How does a small protein grip a site where nonpolar side chains lie among charged ones? On the bacterial ribosomal RNA small subunit methyltransferase D, a binder faces leucines, valines, a proline and a tyrosine interspersed with lysines, an arginine and acidic residues. It must cover the greasy surfaces while leaving the charges with water or a partner.

Target sequence: MPKRRKFTDLKPTTGLVKNALFNILGDISELRFLDLFAGTGQIGLEAERRGAFVVFVEINKKRANEIKKKTKKGKVYTGDVLKVLPRLGEFEIIFADPPYGYQNYKLLLELGQSNLSEGGLFIVEHFKKTDLKPLTPEGLEVEEERTYGDTVLTFFRKKEG

Starting minibinder: QLYPDLDPKQFPPLTEEQARRFVEIVTRHEDEAGQDAEEQVRRYAGLPRDSPLFLELYREVKQ

Folding the sequences together gives this model.
């Protein structure tokens, strides 16, 4: 028998979480912004509206194509984030909203820190019961956590080299 | 479900430095991930043309 999933298992970014994120980030105009697990592109498209240069990574081809239709200047890659990251350059801001049950947070953070410019910020949206602090790679430090119901935004700052 | 290889039209050639960084990260965390680092190198190389470079670097790091 099929199970009906609770809405918390889908965990979409809400308008409140999005607004809070960009209020924390402040002025991001002309910064390089990487939207990982972009989904509908909600976060990266808002970053673009605020003046950032945005790169999107989305594994689902149909969703990636929808982002391509909506972005004015952003670059959209279709592929697995872990395969794509080694092939990208540096960004001041990386945002990642992996799907529910994602199992590769440690590798994601390890690879993605190489894509951060000096003083760059890696933000992960995740379920509150998935504590990311023990997974922090040596080159990053947890700068902040913000909780919005069952959703947490964890802000990792690239350490000075 | 198997994830497809990346589209070579979308991606520039890997530099040796990019590949080395990936291999070192995967190899360092092999035991923690519970996965064979050589298999991870093959799985996440992403393009067939880059696999020989990744495997060469993997062998170098393991020495």
């Amino acid at each position: 028998m099929p199970k009906r999933r609770k809405f918390t298992d889908l965990k979409p970014t809400t308008g409140l979480v999005k607004n809070a994120l960009f209020n924390i980030l402040g002025d991001i105009s002309e910064l390089r912004f990487l939207d990982l697990f972009a989904g509908t592109g909600q976060i990266g498209l808002e970053a673009e509206r605020r003046g950032a240069f945005v790169v999107f990574v989305e594994i689902n081809k149909k969703r990636a194509n929808e982002i391509k239709k909506k972005t004015k200047k952003g670059k959209v890659y279709t592929g697995d984030v872990l395969k794509v990251l080694p092939r990208l350059g540096e960004f001041e801001i990386i945002f990642a909203d992996p799907p529910y049950g994602y199992q590769n947070y440690k590798l994601l953070l390890e690879l993605g820190q190489s894509n951060l410019s000096e003083g760059g910020l890696f933000i992960v949206e995740h379920f509150k019961k998935t504590d990311l602090k023990p997974l922090t790679p040596e080159g990053l430090e947890v700068e902040e956590e913000r909780t919005y119901g069952d959703t947490v935004l964890t802000f990792f700052r690239k350490k000075e080299g | 479900q198997l994830y497809p290889d990346l589209d070579p039209k979308q991606f520039p050639p890997l530099t040796e430095e990019q590949a080395r960084r990936f291999v070192e990260i995967v190899t360092r965390h092999e035991d923690e991930a519970g996965q064979d680092a050589e298999e991870q190198v093959r799985r996440y190389a992403g393009l067939p043309r880059d696999s020989p470079l990744f495997l060469e670097l993997y062998r170098e790091v393991k020495q």

All structures and effects on binding described here are computational predictions, not measured in any experiment. The binder has 63 residues, and all higher residue numbers belong to the target. Each step is compared with the baseline, the best design up to that point.

Q: What does R43->Y do in the binder's second helix?

A: It ranks lower, and the baseline stands. R43 only grazes target K83, so removing a positive charge beside a lysine might seem helpful. Yet the tyrosine variant has no reliable placement on the target, and the contacts do not explain the loss.

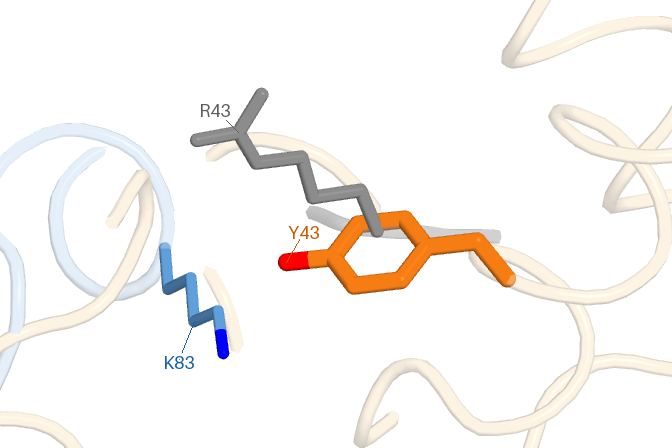
R43->Y overlaid on the earlier pose near target K83, with the old side chain gray, the new one orange and target residues blue. Throughout, dashed lines are the polar contacts of just the one model drawn; the text follows the consensus of the predictions, so the two can differ.

Q: How do L14->M, in the opening loop, and V61->L, in the third helix, fare together?

A: The calculation favors the pair, and both enter the baseline. L14 rests against target R87, whereas M14 reaches P86 as well, perhaps because methionine is longer and more flexible. Position 61 makes no lasting contact in either form, and binder Q18 loses its hydrogen bond to the P86 backbone. Neither change can be credited alone.

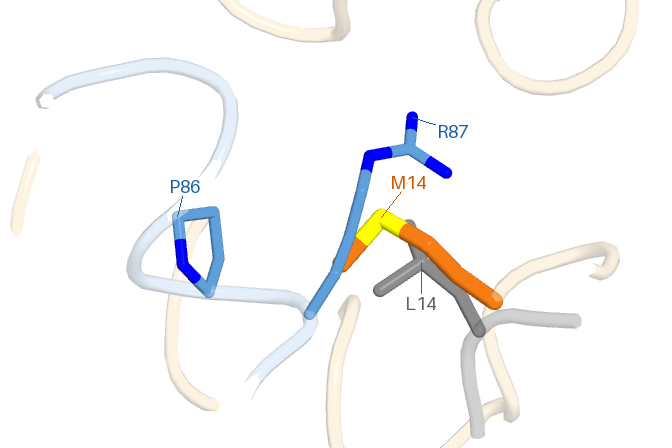
L14->M with target P86 and R87.

Q: What follows from two loop changes, Q10->E and L47->P?

A: The design ranks lower and is dropped. Q10 lies against target Y77 and hydrogen-bonds to the backbone of V76 and T78, while L47 leans on target R87. The variant's position is uncertain. Glutamate lacks glutamine's side-chain hydrogen-bond donor and proline restricts a loop, so either could be responsible.

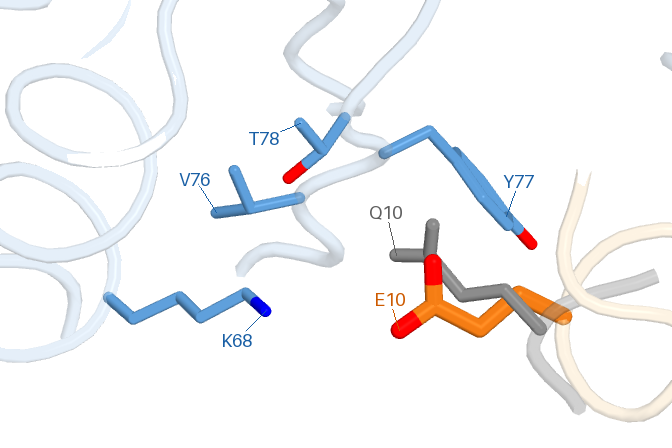
Q10->E with target K68, V76, Y77 and T78.

Q: What about Q10->F alone?

A: It is disfavored, so Q10 stays. A phenyl ring could in principle stack on target Y77, but no dependable complex emerges. The likely cost is the hydrogen bonding to the target strand at V76 and T78, which a hydrocarbon side chain cannot supply.

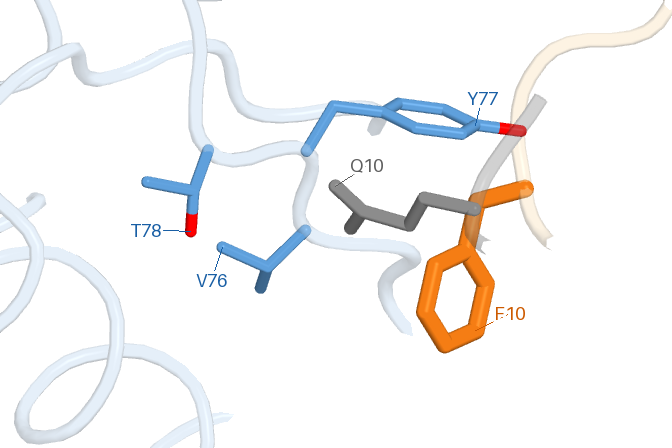
Q10->F with target V76, Y77 and T78.

Q: What happens with R43->Y and A45->G in the second helix, plus F54->L in the third?

A: This design ranks far higher, and all three changes are carried forward. Y43 settles against target K83, which arginine only brushed, and an aromatic ring can lie along a lysine's carbon chain without charge repulsion. G45 keeps alanine's backbone hydrogen bond to target R87, and position 54 has no stable contact before or after. Elsewhere, binder H29 gains a hydrogen bond to target E110, while P4 loses its backbone bond to target K83 and F22 leaves target L111.

R43->Y alone ranks lower on the starting design, so the gain presumably depends on the other changes or on their combination with it.

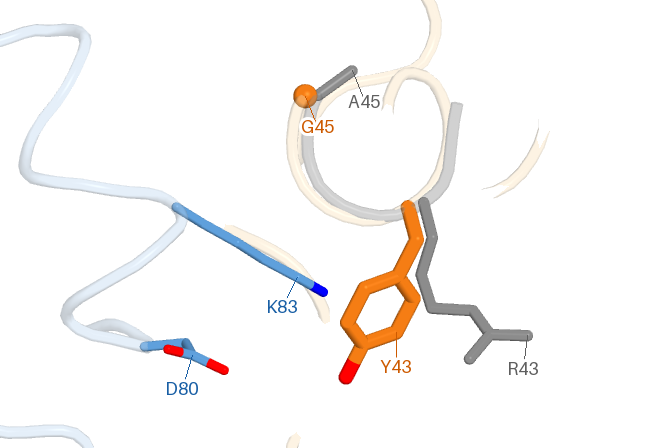
R43->Y and A45->G with target D80 and K83.

Q: How does the calculation treat Q10->L, H29->E and G46->W?

A: It strongly disfavors them, and none is kept. H29, in the first helix, touches target K106 and hydrogen-bonds to E110, so a glutamate there would face a like charge. Leucine cannot reproduce the hydrogen bonds of Q10, and tryptophan adds bulk where loop residue G46 skims target K83 and R87. With no trustworthy model of the complex, these remain possible causes.

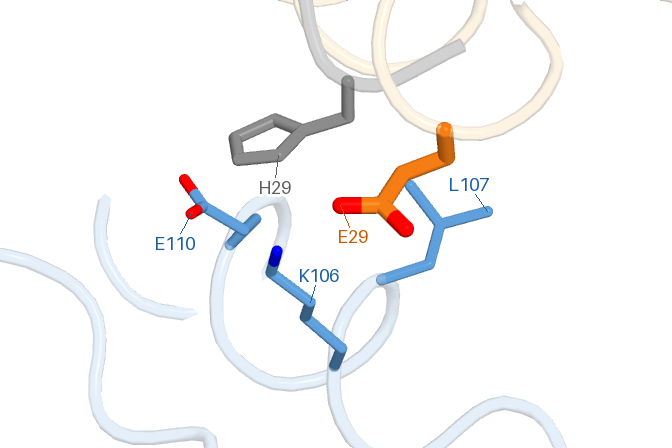
H29->E with target K106, L107 and E110.

Q: What is the effect of E30->F in the first helix?

A: The design ranks far higher and becomes the baseline. E30 has no consistent partner on the target, but F30 sits against target L107. Because this change comes alone, the gain is its own. The probable reason is that a ring covers the leucine's nonpolar surface, whereas a carboxylate prefers to stay in water.

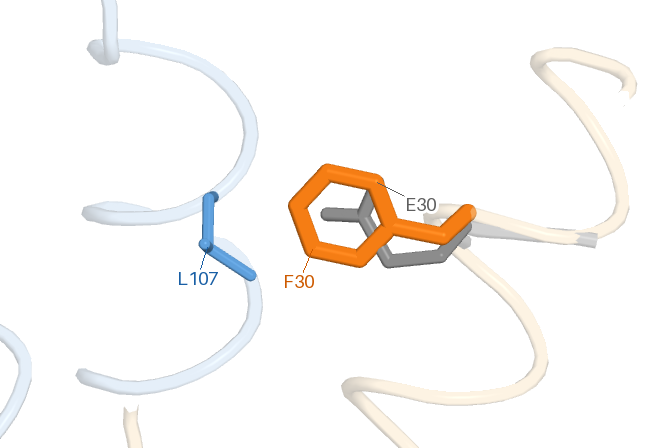
E30->F with target L107.

Q: Where do I25->N, Y44->V and G45->E leave the design?

A: It ranks far lower, so the baseline holds. I25, in the first helix, contacts target E110 and L111. In the second helix, Y44 covers target L82 and L107, and the G45 backbone bonds to target R87. The variant cannot be placed with confidence. A polar asparagine and a short valine plausibly uncover the leucines, though the glutamate may contribute too.

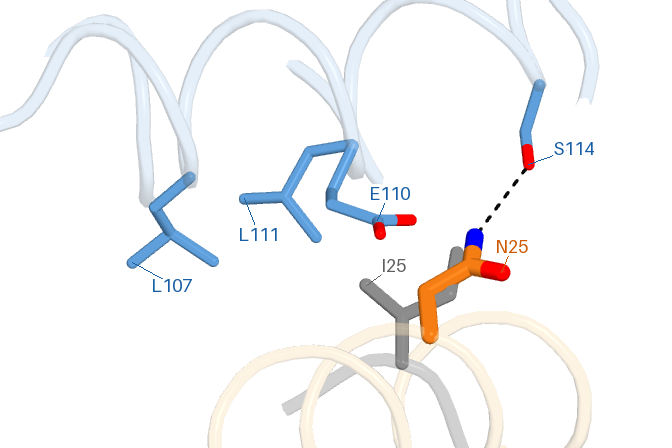
I25->N with target L107, E110, L111 and S114.

Q: What comes of F22->I with H29->D, both in the first helix?

A: The pair is heavily disfavored and set aside. F22 rests on target P86, and H29 now spans target K106, L107 and E110, hydrogen-bonding to the last. No clear binding arrangement is predicted for the variant. Aspartate may repel E110, and isoleucine may fit the proline less well than a flat ring does.

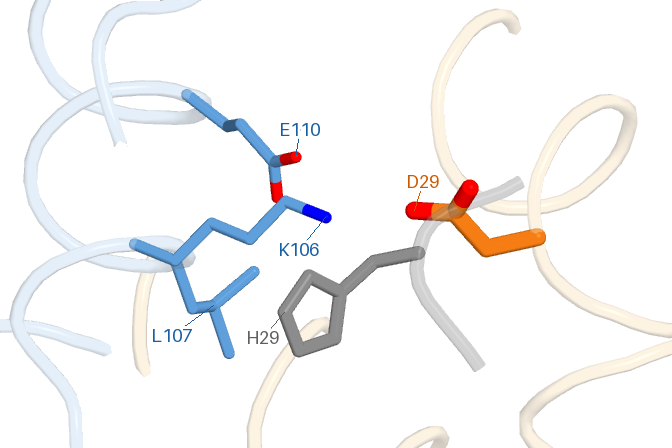
H29->D overlaid on the earlier pose, with target K106, L107 and E110.

Q: How do Q10->H and Y44->D compare with the baseline?

A: They rank far lower and are discarded. H10 gives up glutamine's contact with target Y77 and its bond to the T78 backbone. D44 leaves target L82 and L107 and merely brushes K83. The binder shifts: D5 loses its salt bridge to target K83, and L6 parts from K83 and R87. New contacts from binder Q18 to target P86, and from F22 to target K83 and L111, apparently do not compensate.

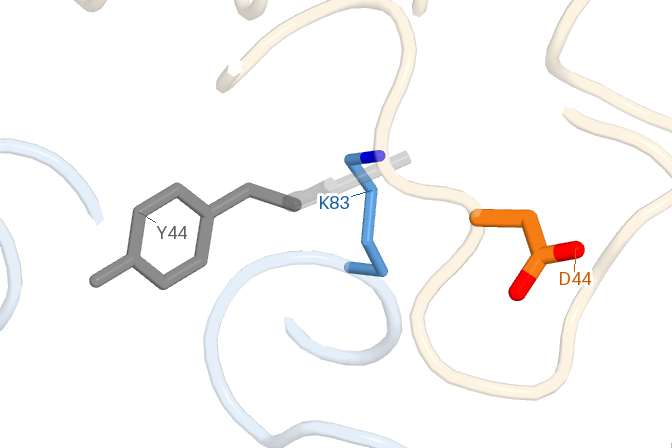
Y44->D near target K83, with the old binder overlaid on the new pose.

Q: What do F11->D, in the opening loop, and Y44->R do?

A: The calculation strongly disfavors them, leaving the baseline in place. F11 nestles among target Y77, V84 and R87, while D11 makes only glancing contact with Y77, T78 and R87. R44 still reaches target L107 but loses L82. Binder L6 and Q10 also lose packing, and the Q18 hydrogen bond moves from the backbone of target R87 to that of L88. An acid near R87 seems a poor substitute for a ring, although the two changes are not separated.

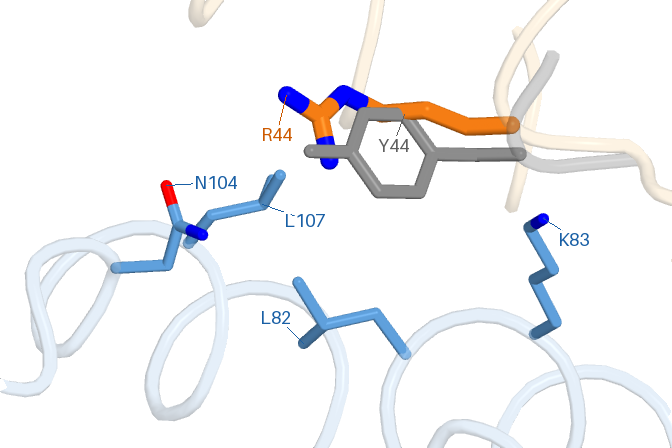
Y44->R with target L82, K83, N104 and L107.

Q: And Y44->K by itself?

A: It ranks far lower, so Y44 remains. Tyrosine bridges target L82 and L107, and the lysine variant finds no convincing fit. This step isolates position 44 and suggests that the two leucines need a broad, uncharged partner. That reading also fits the designs carrying valine, aspartate or arginine here.

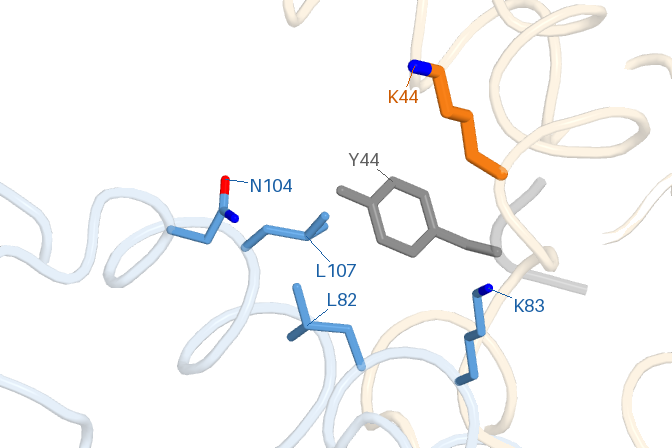
Y44->K overlaid on the earlier pose, with target L82, K83, N104 and L107.

Q: What results from D5->Y, Y43->W and G46->E?

A: The set is strongly disfavored and goes no further. D5, in the opening loop, forms a salt bridge with target K83 despite lying near the like-charged D80. Y43 presses on the same lysine, and G46 lightly touches it and R87. The new contacts cannot be read reliably, so the missing charge at 5, the larger ring at 43 and the loss of a flexible glycine are all candidates.

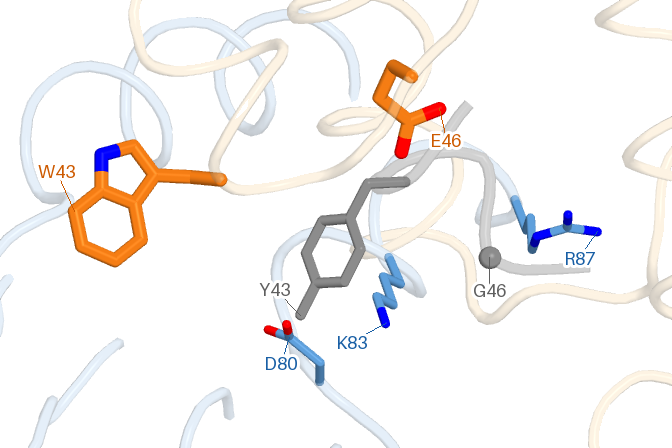
Y43->W and G46->E overlaid on the earlier pose, with target D80, K83 and R87.

Q: How does the design respond to F22->L and H29->N?

A: It falls far in rank, and neither change is retained. L22 no longer holds target P86, and N29 keeps none of histidine's contacts with target K106, L107 and E110. The binder moves, separating M14 from target P86, F30 from L107 and L47 from R87. One or both rings probably help to seat the first helix.

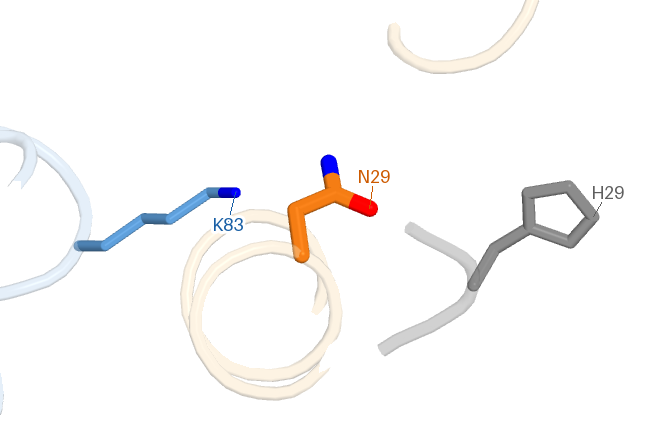
H29->N with target K83 drawn and the old binder overlaid on the new pose.

Q: What does L6->H do in the opening loop?

A: It ranks lower, and leucine stays. L6 lies against target K83 and R87, whereas H6 only skims T78, G79 and K83. Lysine and arginine have long carbon stems beneath their charges, and leucine probably suits those better than a polar ring does.

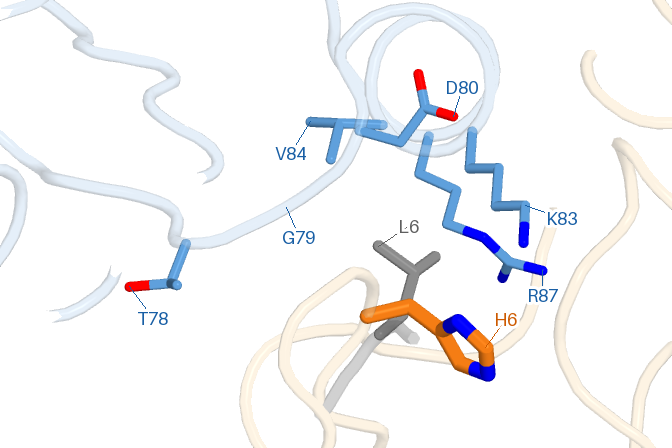
L6->H with target T78, G79, D80, K83, V84 and R87.

Q: How do Q10->K, F22->E and H29->E fare?

A: Together they are heavily disfavored, and the baseline is unchanged. Q10 meets target Y77 and T78, F22 meets P86, and H29 meets K106, L107 and E110. With charged side chains at all three positions, the binder's placement is unresolved. Burying a charge against P86 or bringing an acid up to E110 could be costly, as could losing the glutamine amide.

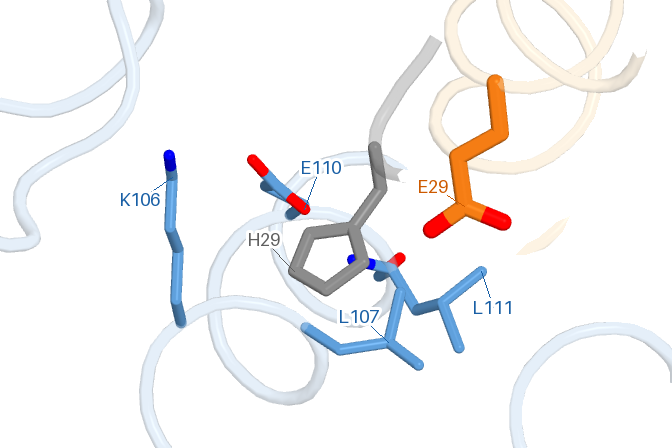
H29->E overlaid on the earlier pose, with target K106, L107, E110 and L111.

Q: What happens when Y43->R accompanies D50->E and L54->A in the third helix?

A: The design ranks far lower and is not adopted. R43 hardly reaches target K83, where tyrosine made firm contact. E50 preserves aspartate's salt bridge to target R87, and position 54 still makes no lasting contact. The binder shifts, losing the E32 salt bridge to target K106, the Q18 bond to the R87 backbone and the L47 contact with R87. The missing ring may matter, but so may an indirect effect of the third helix.

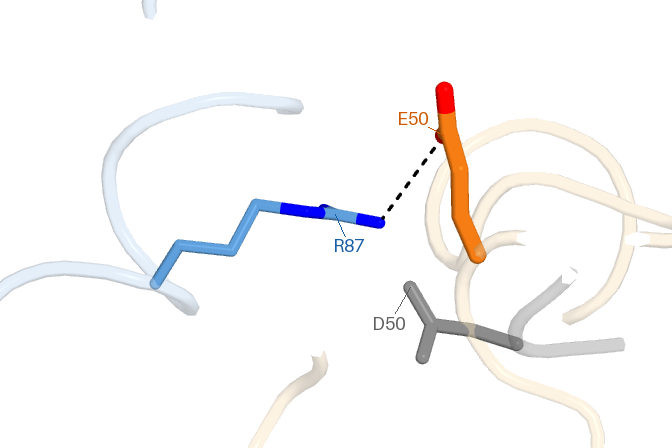
D50->E with target R87.

The best design overall is the one reached with E30->F, which also carries L14->M, R43->Y, A45->G, F54->L and V61->L. It ranks far higher than the start, and its interface is predicted with confidence.

Final sequence: QLYPDLDPKQFPPMTEEQARRFVEIVTRHFDEAGQDAEEQVRYYGGLPRDSPLLLELYRELKQ

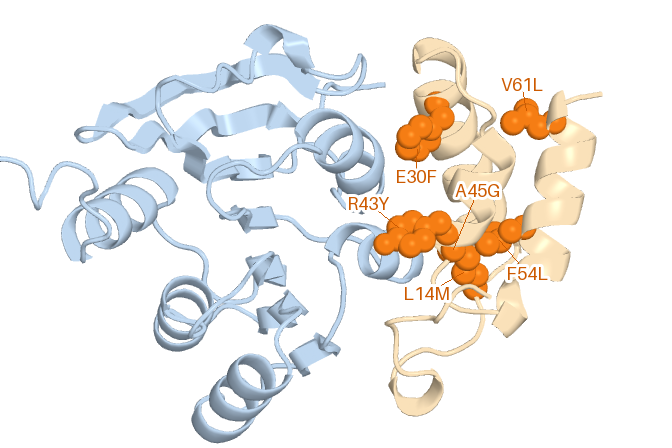
The final complex, with the target pale blue, the binder pale orange and side chains that differ from the start as orange spheres.

The predictions favor a binder that covers this target's nonpolar patches with rings. The clearest cases, each isolated by a single change, are F30 on target L107 and Y44 across target L82 and L107. Combined changes give less direct support to F11 against target Y77, V84 and R87, to M14 and F22 on P86, and to I25 on L111. Target K83 and R87 take both kinds of partner: uncharged side chains at binder positions 6, 43 and 47, and salt bridges from D5 and D50.

The favored designs also keep specific polar contacts: the Q10 amide at the target strand, H29 bonded to target E110, E32 paired with target K106, and the backbone of position 45 bonded to target R87. The calculations argue against charged or small residues at 44, against histidine at 6 and against replacing Q10. Designs with acids at 11, 22 or 29 also rank far lower, though always alongside other changes, so a nearby positive charge on the target appears to be poor grounds for trading away a well-seated ring.